The starting design was an antibody Fv modelled against a largely helical, arginine-rich face of the FAD assembly factor SdhE from Gammaproteobacteria. All structures and binding effects described here came from computation rather than experiment.

Target sequence: MEPDSRTRWRCRRGMLENDWLLGQFLAQGYAQLDQEGRDAFERLLDYPDNVLLDVVMGRQTTVDDGIARLVPAIRAAAQAAPAP

Starting design: VH: QVQLQQSGPRLVRPSQTLSLTCAISGDSVNAEGVEWSWIRQSPSRGLEWLGRTAYRSTWRNDYAVSVKSRITVNPDTSRNQFTLQLNSVTPEDTALYYCARLNADDDAFDIWGQGTLVTVSS VL: QSALTQPASVSGSPGQSITISCTGTSSDGGIMFPVSWYQQHPDKAPKVLLYEDSERPSGVSSRFSGSKSGNTASLTISGLQAEDQADYHCSSYALGLGEVFGGGTKLTVL

Predicted complex (target, then binder):
Amino acid sequence: MEPDSRTRWRCRRGMLENDWLLGQFLAQGYAQLDQEGRDAFERLLDYPDNVLLDVVMGRQTTVDDGIARLVPAIRAAAQAAPAP
Amino acid sequence: QVQLQQSGPRLVRPSQTLSLTCAISGDSVNAEGVEWSWIRQSPSRGLEWLGRTAYRSTWRNDYAVSVKSRITVNPDTSRNQFTLQLNSVTPEDTALYYCARLNADDDAFDIWGQGTLVTVSS
Amino acid sequence: QSALTQPASVSGSPGQSITISCTGTSSDGGIMFPVSWYQQHPDKAPKVLLYEDSERPSGVSSRFSGSKSGNTASLTISGLQAEDQADYHCSSYALGLGEVFGGGTKLTVL
Repeated sequence: MEPDSRTRWRCRRGMLENDWLLGQFLAQGYAQLDQEGRDAFERLLDYPDNVLLDVVMGRQTTVDDGIARLVPAIRAAAQAAPAP
Repeated sequence: QVQLQQSGPRLVRPSQTLSLTCAISGDSVNAEGVEWSWIRQSPSRGLEWLGRTAYRSTWRNDYAVSVKSRITVNPDTSRNQFTLQLNSVTPEDTALYYCARLNADDDAFDIWGQGTLVTVSS
Repeated sequence: QSALTQPASVSGSPGQSITISCTGTSSDGGIMFPVSWYQQHPDKAPKVLLYEDSERPSGVSSRFSGSKSGNTASLTISGLQAEDQADYHCSSYALGLGEVFGGGTKLTVL
């Protein structure tokens, strides 16, 4: 399922690192999420920018198991893209 | 029906601060799912996005790199408006200034103010 | 320098079709995100014409259509009318930079 405009809007953080990570995941991995994965993604987007970055980069753990399961897919999408 | 009404001076001297106000009717400056932006237009640069303020659990502000060191965009919930301050202006800042709403559901600037032509000259 | 490139001008006769291109650069992420189009008549504020590459707001004629392929978005106006004479701007989100606009295209209806 492709992301809607509101999800794309929530991914635009004005911060290069988060814009890159979330933008690549929207392009490369989001469509493969089931409903539980999409719900977890929306909860990840509720995190403050610094926490979101630290969780995705593995600098901080999350108690949300759904978000934790997303992290590898988000990182994989960023690694598959050309360097910025 | 949402409307944006702009106000502010039309002439500003070099090195001073340009200040503009955008009053909102029919919507709230802290509404979820919208962003409040300033965009300017000149013959040499076309349309140029300057910055935004948006309420997403907290207030978030983002600015174009070209003006980031000089710009502030502030919401005012009590007056239901938002402002532009651009410091240390030069004649290159002469432009027609618009405020605009970006609607997250459309991902587009769906409502624009009337425009304010600001001249920066001694 | 705009992250989105448009031709400076295009022209057409009433009843014809014309297309305006909007091309991003790969380094700016200019087409990575959906493109919107704005129509601007003289002395007027821009008005949203298309969003999400091809969606029309209520009240916009089906003569206006949009597409995006690779790094290029296109606005097509069919059945050209005198009232279509205006400036046309494309816009998208650029990675880490915010919103960007193309340089604009002046359409002349002859």

Residues were numbered sequentially along each chain. Heavy-chain Glu35, Arg56 and Ala104 surrounded target Trp9, while heavy-chain Asp107 and Arg60 formed salt bridges with target Arg12 and Asp49, respectively. Light-chain Phe33 and Tyr93 lay against target Arg12, and light-chain Met32, Leu95 and Gly96 met the target helix bearing Asp19, Trp20, Gly23 and Gln24. Each trial was compared with the parent sequence, meaning the leading design at that point.

## Trial 1: heavy-chain R52Y and A104R

Together, heavy-chain R52Y and A104R were predicted to weaken binding greatly and were discarded. Arg52 had grazed target Arg12, Arg13 and Gly14, and Ala104 had rested against target Trp9. The variant could not be placed reliably. A long cation at position 104 might suit this basic surface poorly, but neither swap could be blamed individually.

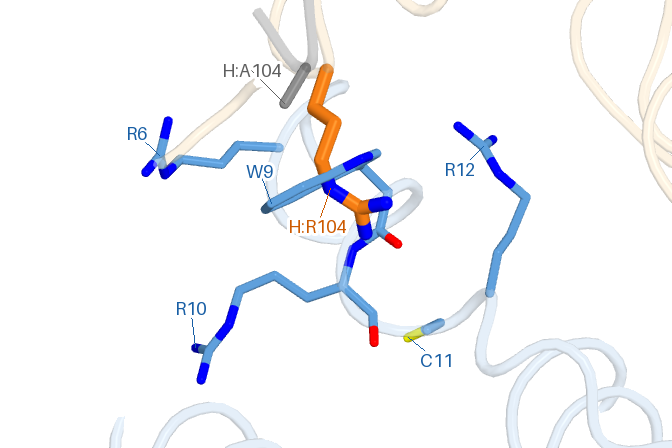
Heavy-chain A104R, overlaid on the parent's pose near target Arg6, Trp9, Arg10 and Arg12, with the old side chain gray, the new one orange and target residues blue. These views use one predicted model apiece and draw its polar contacts as dashes; the text counts only contacts that most of the models share.

## Trial 2: heavy-chain E32T and light-chain L95I

Heavy-chain E32T with light-chain L95I was predicted to be harmless but brought no gain, so the parent sequence stood. Thr32, like the glutamate, only brushed target Arg6. Ile95 preserved leucine's contacts with target Asp19 and Trp20 and added Leu16, while light-chain Gly96 lost its backbone hydrogen bond to target Asp19.

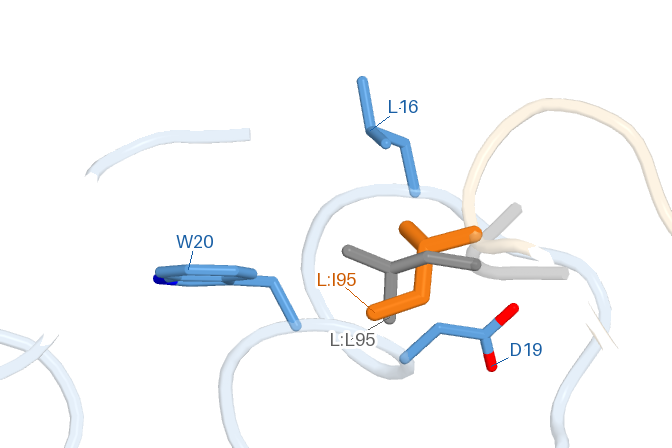
Light-chain L95I beside target Leu16, Asp19 and Trp20.

## Trial 3: heavy-chain R60D and light-chain G96K

With heavy-chain R60D and light-chain G96K, the modelled interaction stayed about the same, and neither swap was kept. Asp60 gave up the salt bridge to target Asp49 but also removed a positive charge beside target Arg13. Lys96 lay against target Leu16 in place of glycine's backbone hydrogen bond to Asp19. These gains and losses may have cancelled.

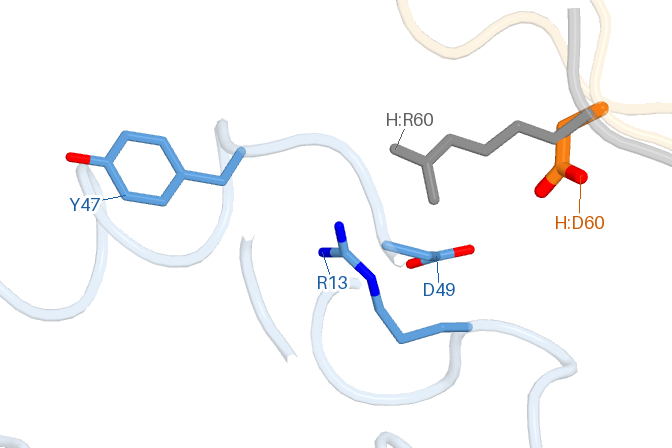
Heavy-chain R60D with target Arg13, Tyr47 and Asp49.

## Trial 4: heavy-chain E35A

The heavy-chain E35A variant was expected to be a weaker binder and was set aside. Glu35 had both touched target Trp9 and hydrogen-bonded to it, a bond that alanine's methyl group cannot make. That loss was a plausible cause, although the variant's own position on the target was uncertain.

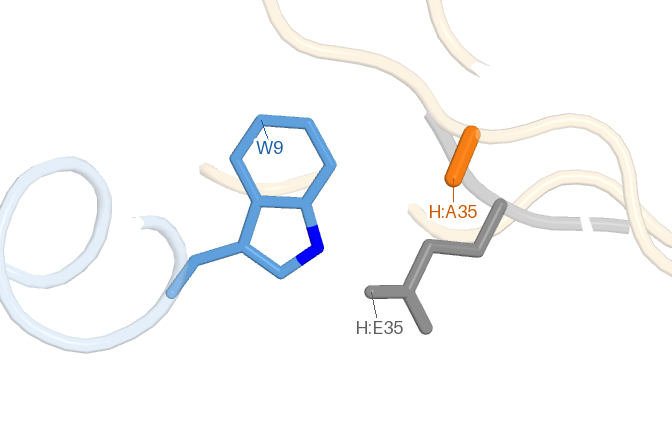
Heavy-chain E35A and target Trp9.

## Trial 5: heavy-chain R60Q

Heavy-chain R60Q was predicted to leave binding essentially unchanged and was not adopted. Glutamine made no lasting contact with the target. Arginine's attraction to target Asp49 may have been offset by repulsion from target Arg13, leaving little to lose.

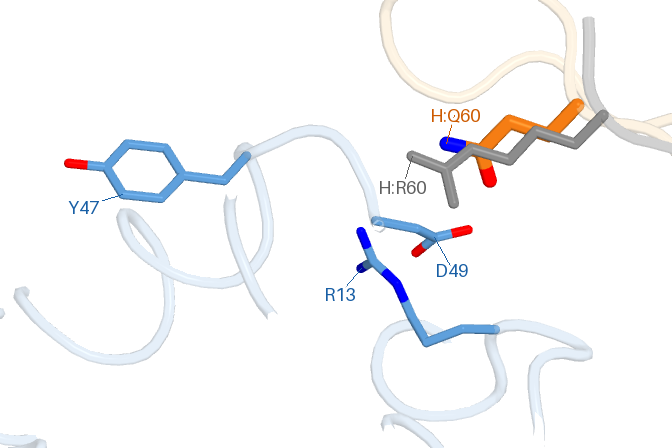
Heavy-chain R60Q shown with target Arg13, Tyr47 and Asp49.

## Trial 6: light-chain G96I

Light-chain G96I was predicted to strengthen binding and entered the parent sequence. Glycine's backbone hydrogen bond to target Asp19 gave way to isoleucine lying against target Trp20. Covering that aromatic ring with a nonpolar side chain probably helped, though the wider interface also shifted. Heavy-chain Arg56 gained contact with target Arg10, whereas light-chain Tyr93 lost its hydrogen bonds to target Gly14 and Asp19.

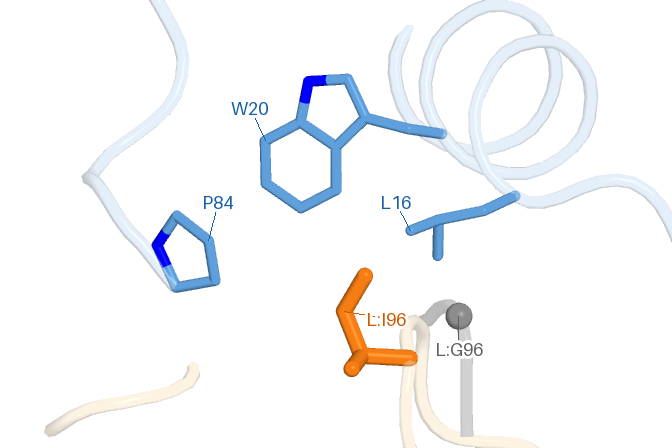
Light-chain G96I near target Leu16, Trp20 and Pro84, with the earlier binder overlaid on the new pose.

## Trial 7: heavy-chain D107M

The heavy-chain swap D107M was predicted to be harmful and was dropped. Aspartate had formed a salt bridge with target Arg12, whereas methionine spread across target Ser5, Arg8, Trp9 and Arg12. Among these arginines, broader contact apparently could not replace a complementary charge.

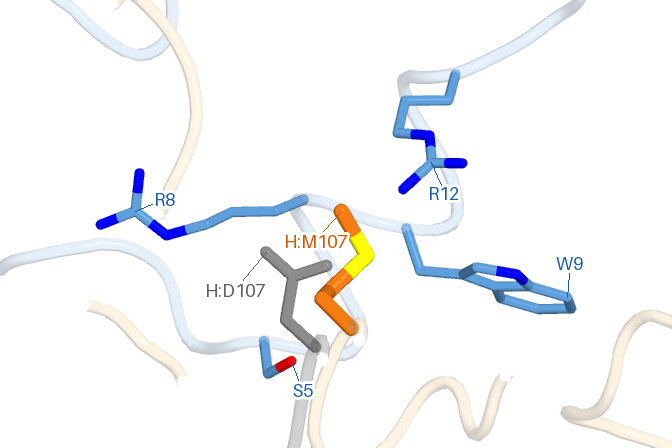
Heavy-chain D107M among target Ser5, Arg8, Trp9 and Arg12.

## Trial 8: heavy-chain A54D

With heavy-chain A54D, the modelled interaction got stronger, and the swap was carried forward. Alanine had made no persistent contact, and aspartate only skimmed target Trp9. Nearby, heavy-chain Arg56 lost its contacts with target Arg10 but also its unfavorable closeness to target Arg13. An added negative charge may have suited this basic region, though direct contacts did not explain the gain.

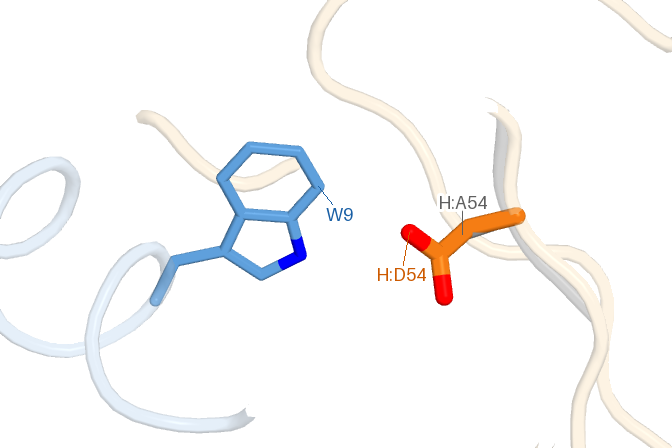
Heavy-chain A54D near target Trp9.

## Trial 9: light-chain E99W

Light-chain E99W was predicted to boost binding and joined the parent sequence. Glutamate's salt bridge to target Arg12 disappeared, and tryptophan scarcely reached that residue. Heavy-chain Asp107, however, gained a salt bridge with target Arg8, so the benefit may have been indirect.

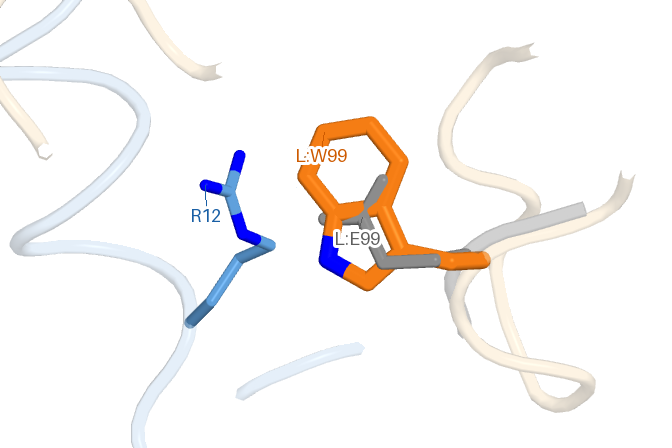
Light-chain E99W beside target Arg12.

## Trial 10: heavy-chain R60D

Heavy-chain R60D, now made alone, was predicted to be harmless, and the parent sequence stayed as it was. The salt bridge to target Asp49 and a hydrogen bond to the backbone of target Arg13 were lost, along with the like-charge approach to Arg13. As with glutamine, the effects seemed to balance.

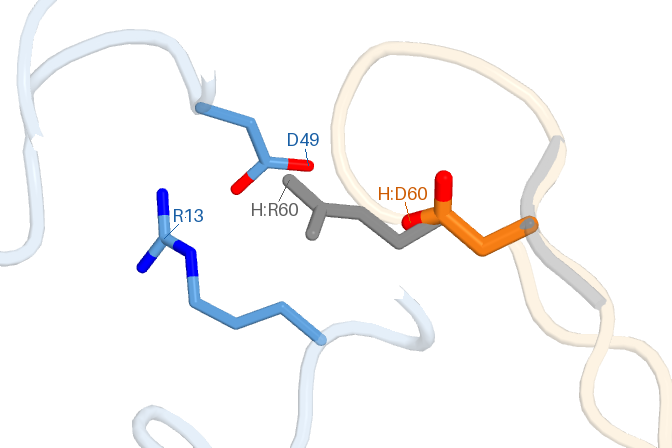
Heavy-chain R60D near target Arg13 and Asp49.

## Trial 11: light-chain L95E

Light-chain L95E was predicted to diminish binding and was not retained. In this parent sequence, leucine lay against target Trp20, Gly23 and Gln24. Glutamate still met Trp20 and Gly23 and hydrogen-bonded to Gln24, but that bond probably did not repay the cost of stripping water from a carboxylate on a largely nonpolar patch.

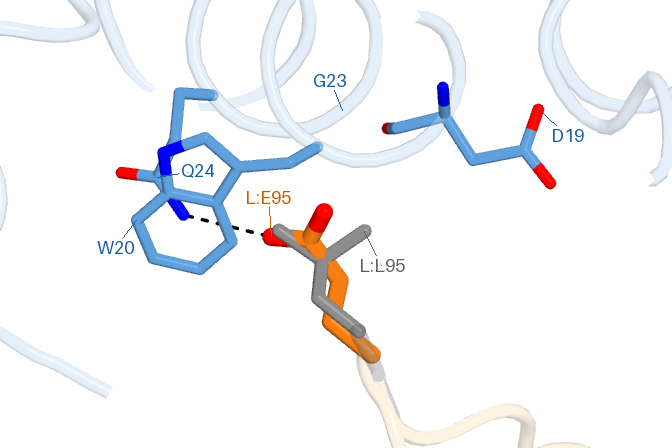
Light-chain L95E with target Asp19, Trp20, Gly23 and Gln24.

## Trial 12: heavy-chain V34L

The heavy-chain V34L variant was expected to be neither a stronger nor a weaker binder, so valine remained. Both side chains made only marginal contact with target Trp9, and leucine's extra length found no new partner.

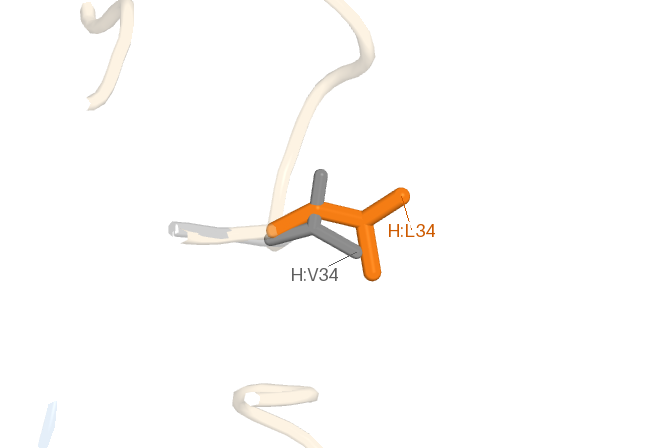
Heavy-chain V34L, with no target residue near enough to be drawn.

## Trial 13: heavy-chain V34T and A104V

Heavy-chain V34T and A104V were together predicted to be helpful, and both passed into the parent sequence. Thr34 stayed at the fringe of target Trp9. Val104 kept alanine's backbone hydrogen bond to target Ser5 and its contact with Trp9, and also reached target Arg6. Elsewhere, heavy-chain Glu35 gained a salt bridge with target Arg12, and light-chain Phe33 met target Arg8. Valine may have filled the space better, but neither swap was tested alone.

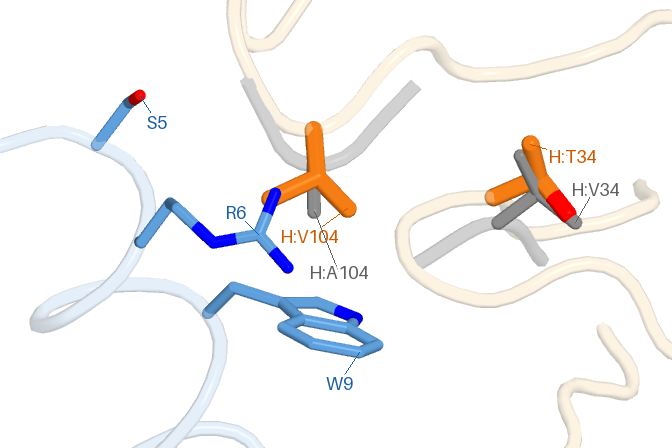
Heavy-chain V34T and A104V with target Ser5, Arg6 and Trp9.

## Trial 14: heavy-chain G33D

After heavy-chain G33D, the modelled interaction was about as strong as before, and the swap was left out. Aspartate formed a salt bridge with target Arg6, which glycine had only grazed. Meanwhile, heavy-chain Glu32 and Glu35 lost their bridges to target Arg6 and Arg12, respectively, suggesting that charge pairing had merely been redistributed.

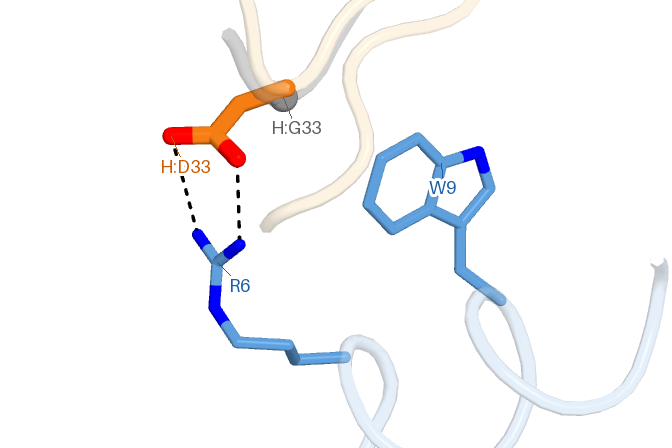
Heavy-chain G33D beside target Arg6 and Trp9.

## Trial 15: light-chain F33N

Light-chain F33N was predicted to make little difference to binding and was not carried forward. Phenylalanine had rested against target Arg8, Gly23 and Leu26, whereas asparagine only brushed Arg8. Heavy-chain Glu35 also lost its bridge to target Arg12. The contacts did not explain why these losses were tolerated.

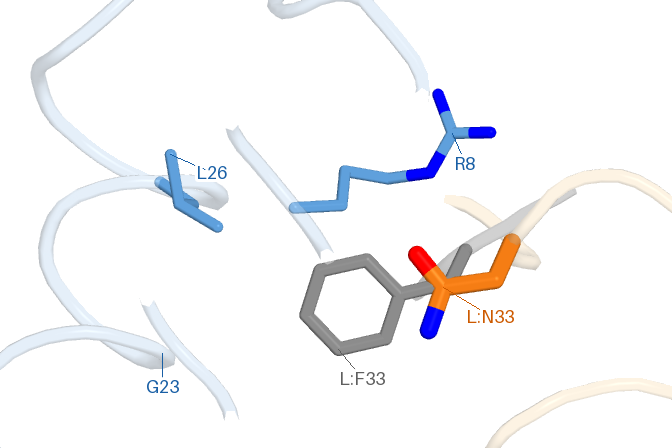
Light-chain F33N near target Arg8, Gly23 and Leu26.

## The final design and the target's preferences

The best design was that of trial 13, carrying heavy-chain V34T, A54D and A104V and light-chain G96I and E99W. Its interface was modelled with confidence, and it was expected to be a much stronger binder than the starting design.

Final design: VH: QVQLQQSGPRLVRPSQTLSLTCAISGDSVNAEGTEWSWIRQSPSRGLEWLGRTDYRSTWRNDYAVSVKSRITVNPDTSRNQFTLQLNSVTPEDTALYYCARLNVDDDAFDIWGQGTLVTVSS VL: QSALTQPASVSGSPGQSITISCTGTSSDGGIMFPVSWYQQHPDKAPKVLLYEDSERPSGVSSRFSGSKSGNTASLTISGLQAEDQADYHCSSYALILGWVFGGGTKLTVL

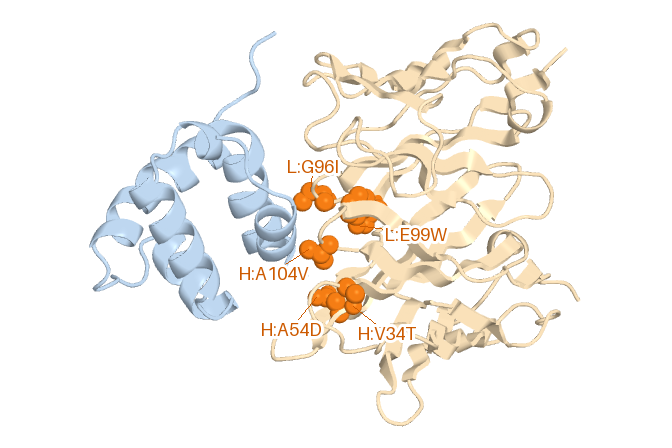
The whole final complex, with the target pale blue, the binder pale orange and side chains that differ from the start as orange spheres.

The predictions favored a binder that met the target's Arg6, Arg8 and Arg12 with acidic side chains and fitted closely around its Trp9. Heavy-chain Glu35 and Asp107 appeared to carry this part of the interface, and aspartate was preferred to alanine at heavy-chain position 54. Compact valine at heavy-chain position 104 was favored in company with Thr34. Around target Leu16 and Trp20, the preference was for branched nonpolar side chains at light-chain positions 95 and 96. Tryptophan was favored at light-chain position 99 for less clear reasons, while heavy-chain position 60 and light-chain position 33 tolerated change.

The predictions argued against replacing heavy-chain Glu35 or Asp107 with nonpolar residues, placing an acid at light-chain position 95, or combining heavy-chain Tyr52 with Arg104. Overall, they favored acids facing the target's arginine cluster and nonpolar cover over its Trp20, with each new salt bridge or hydrogen bond weighed against what it displaced.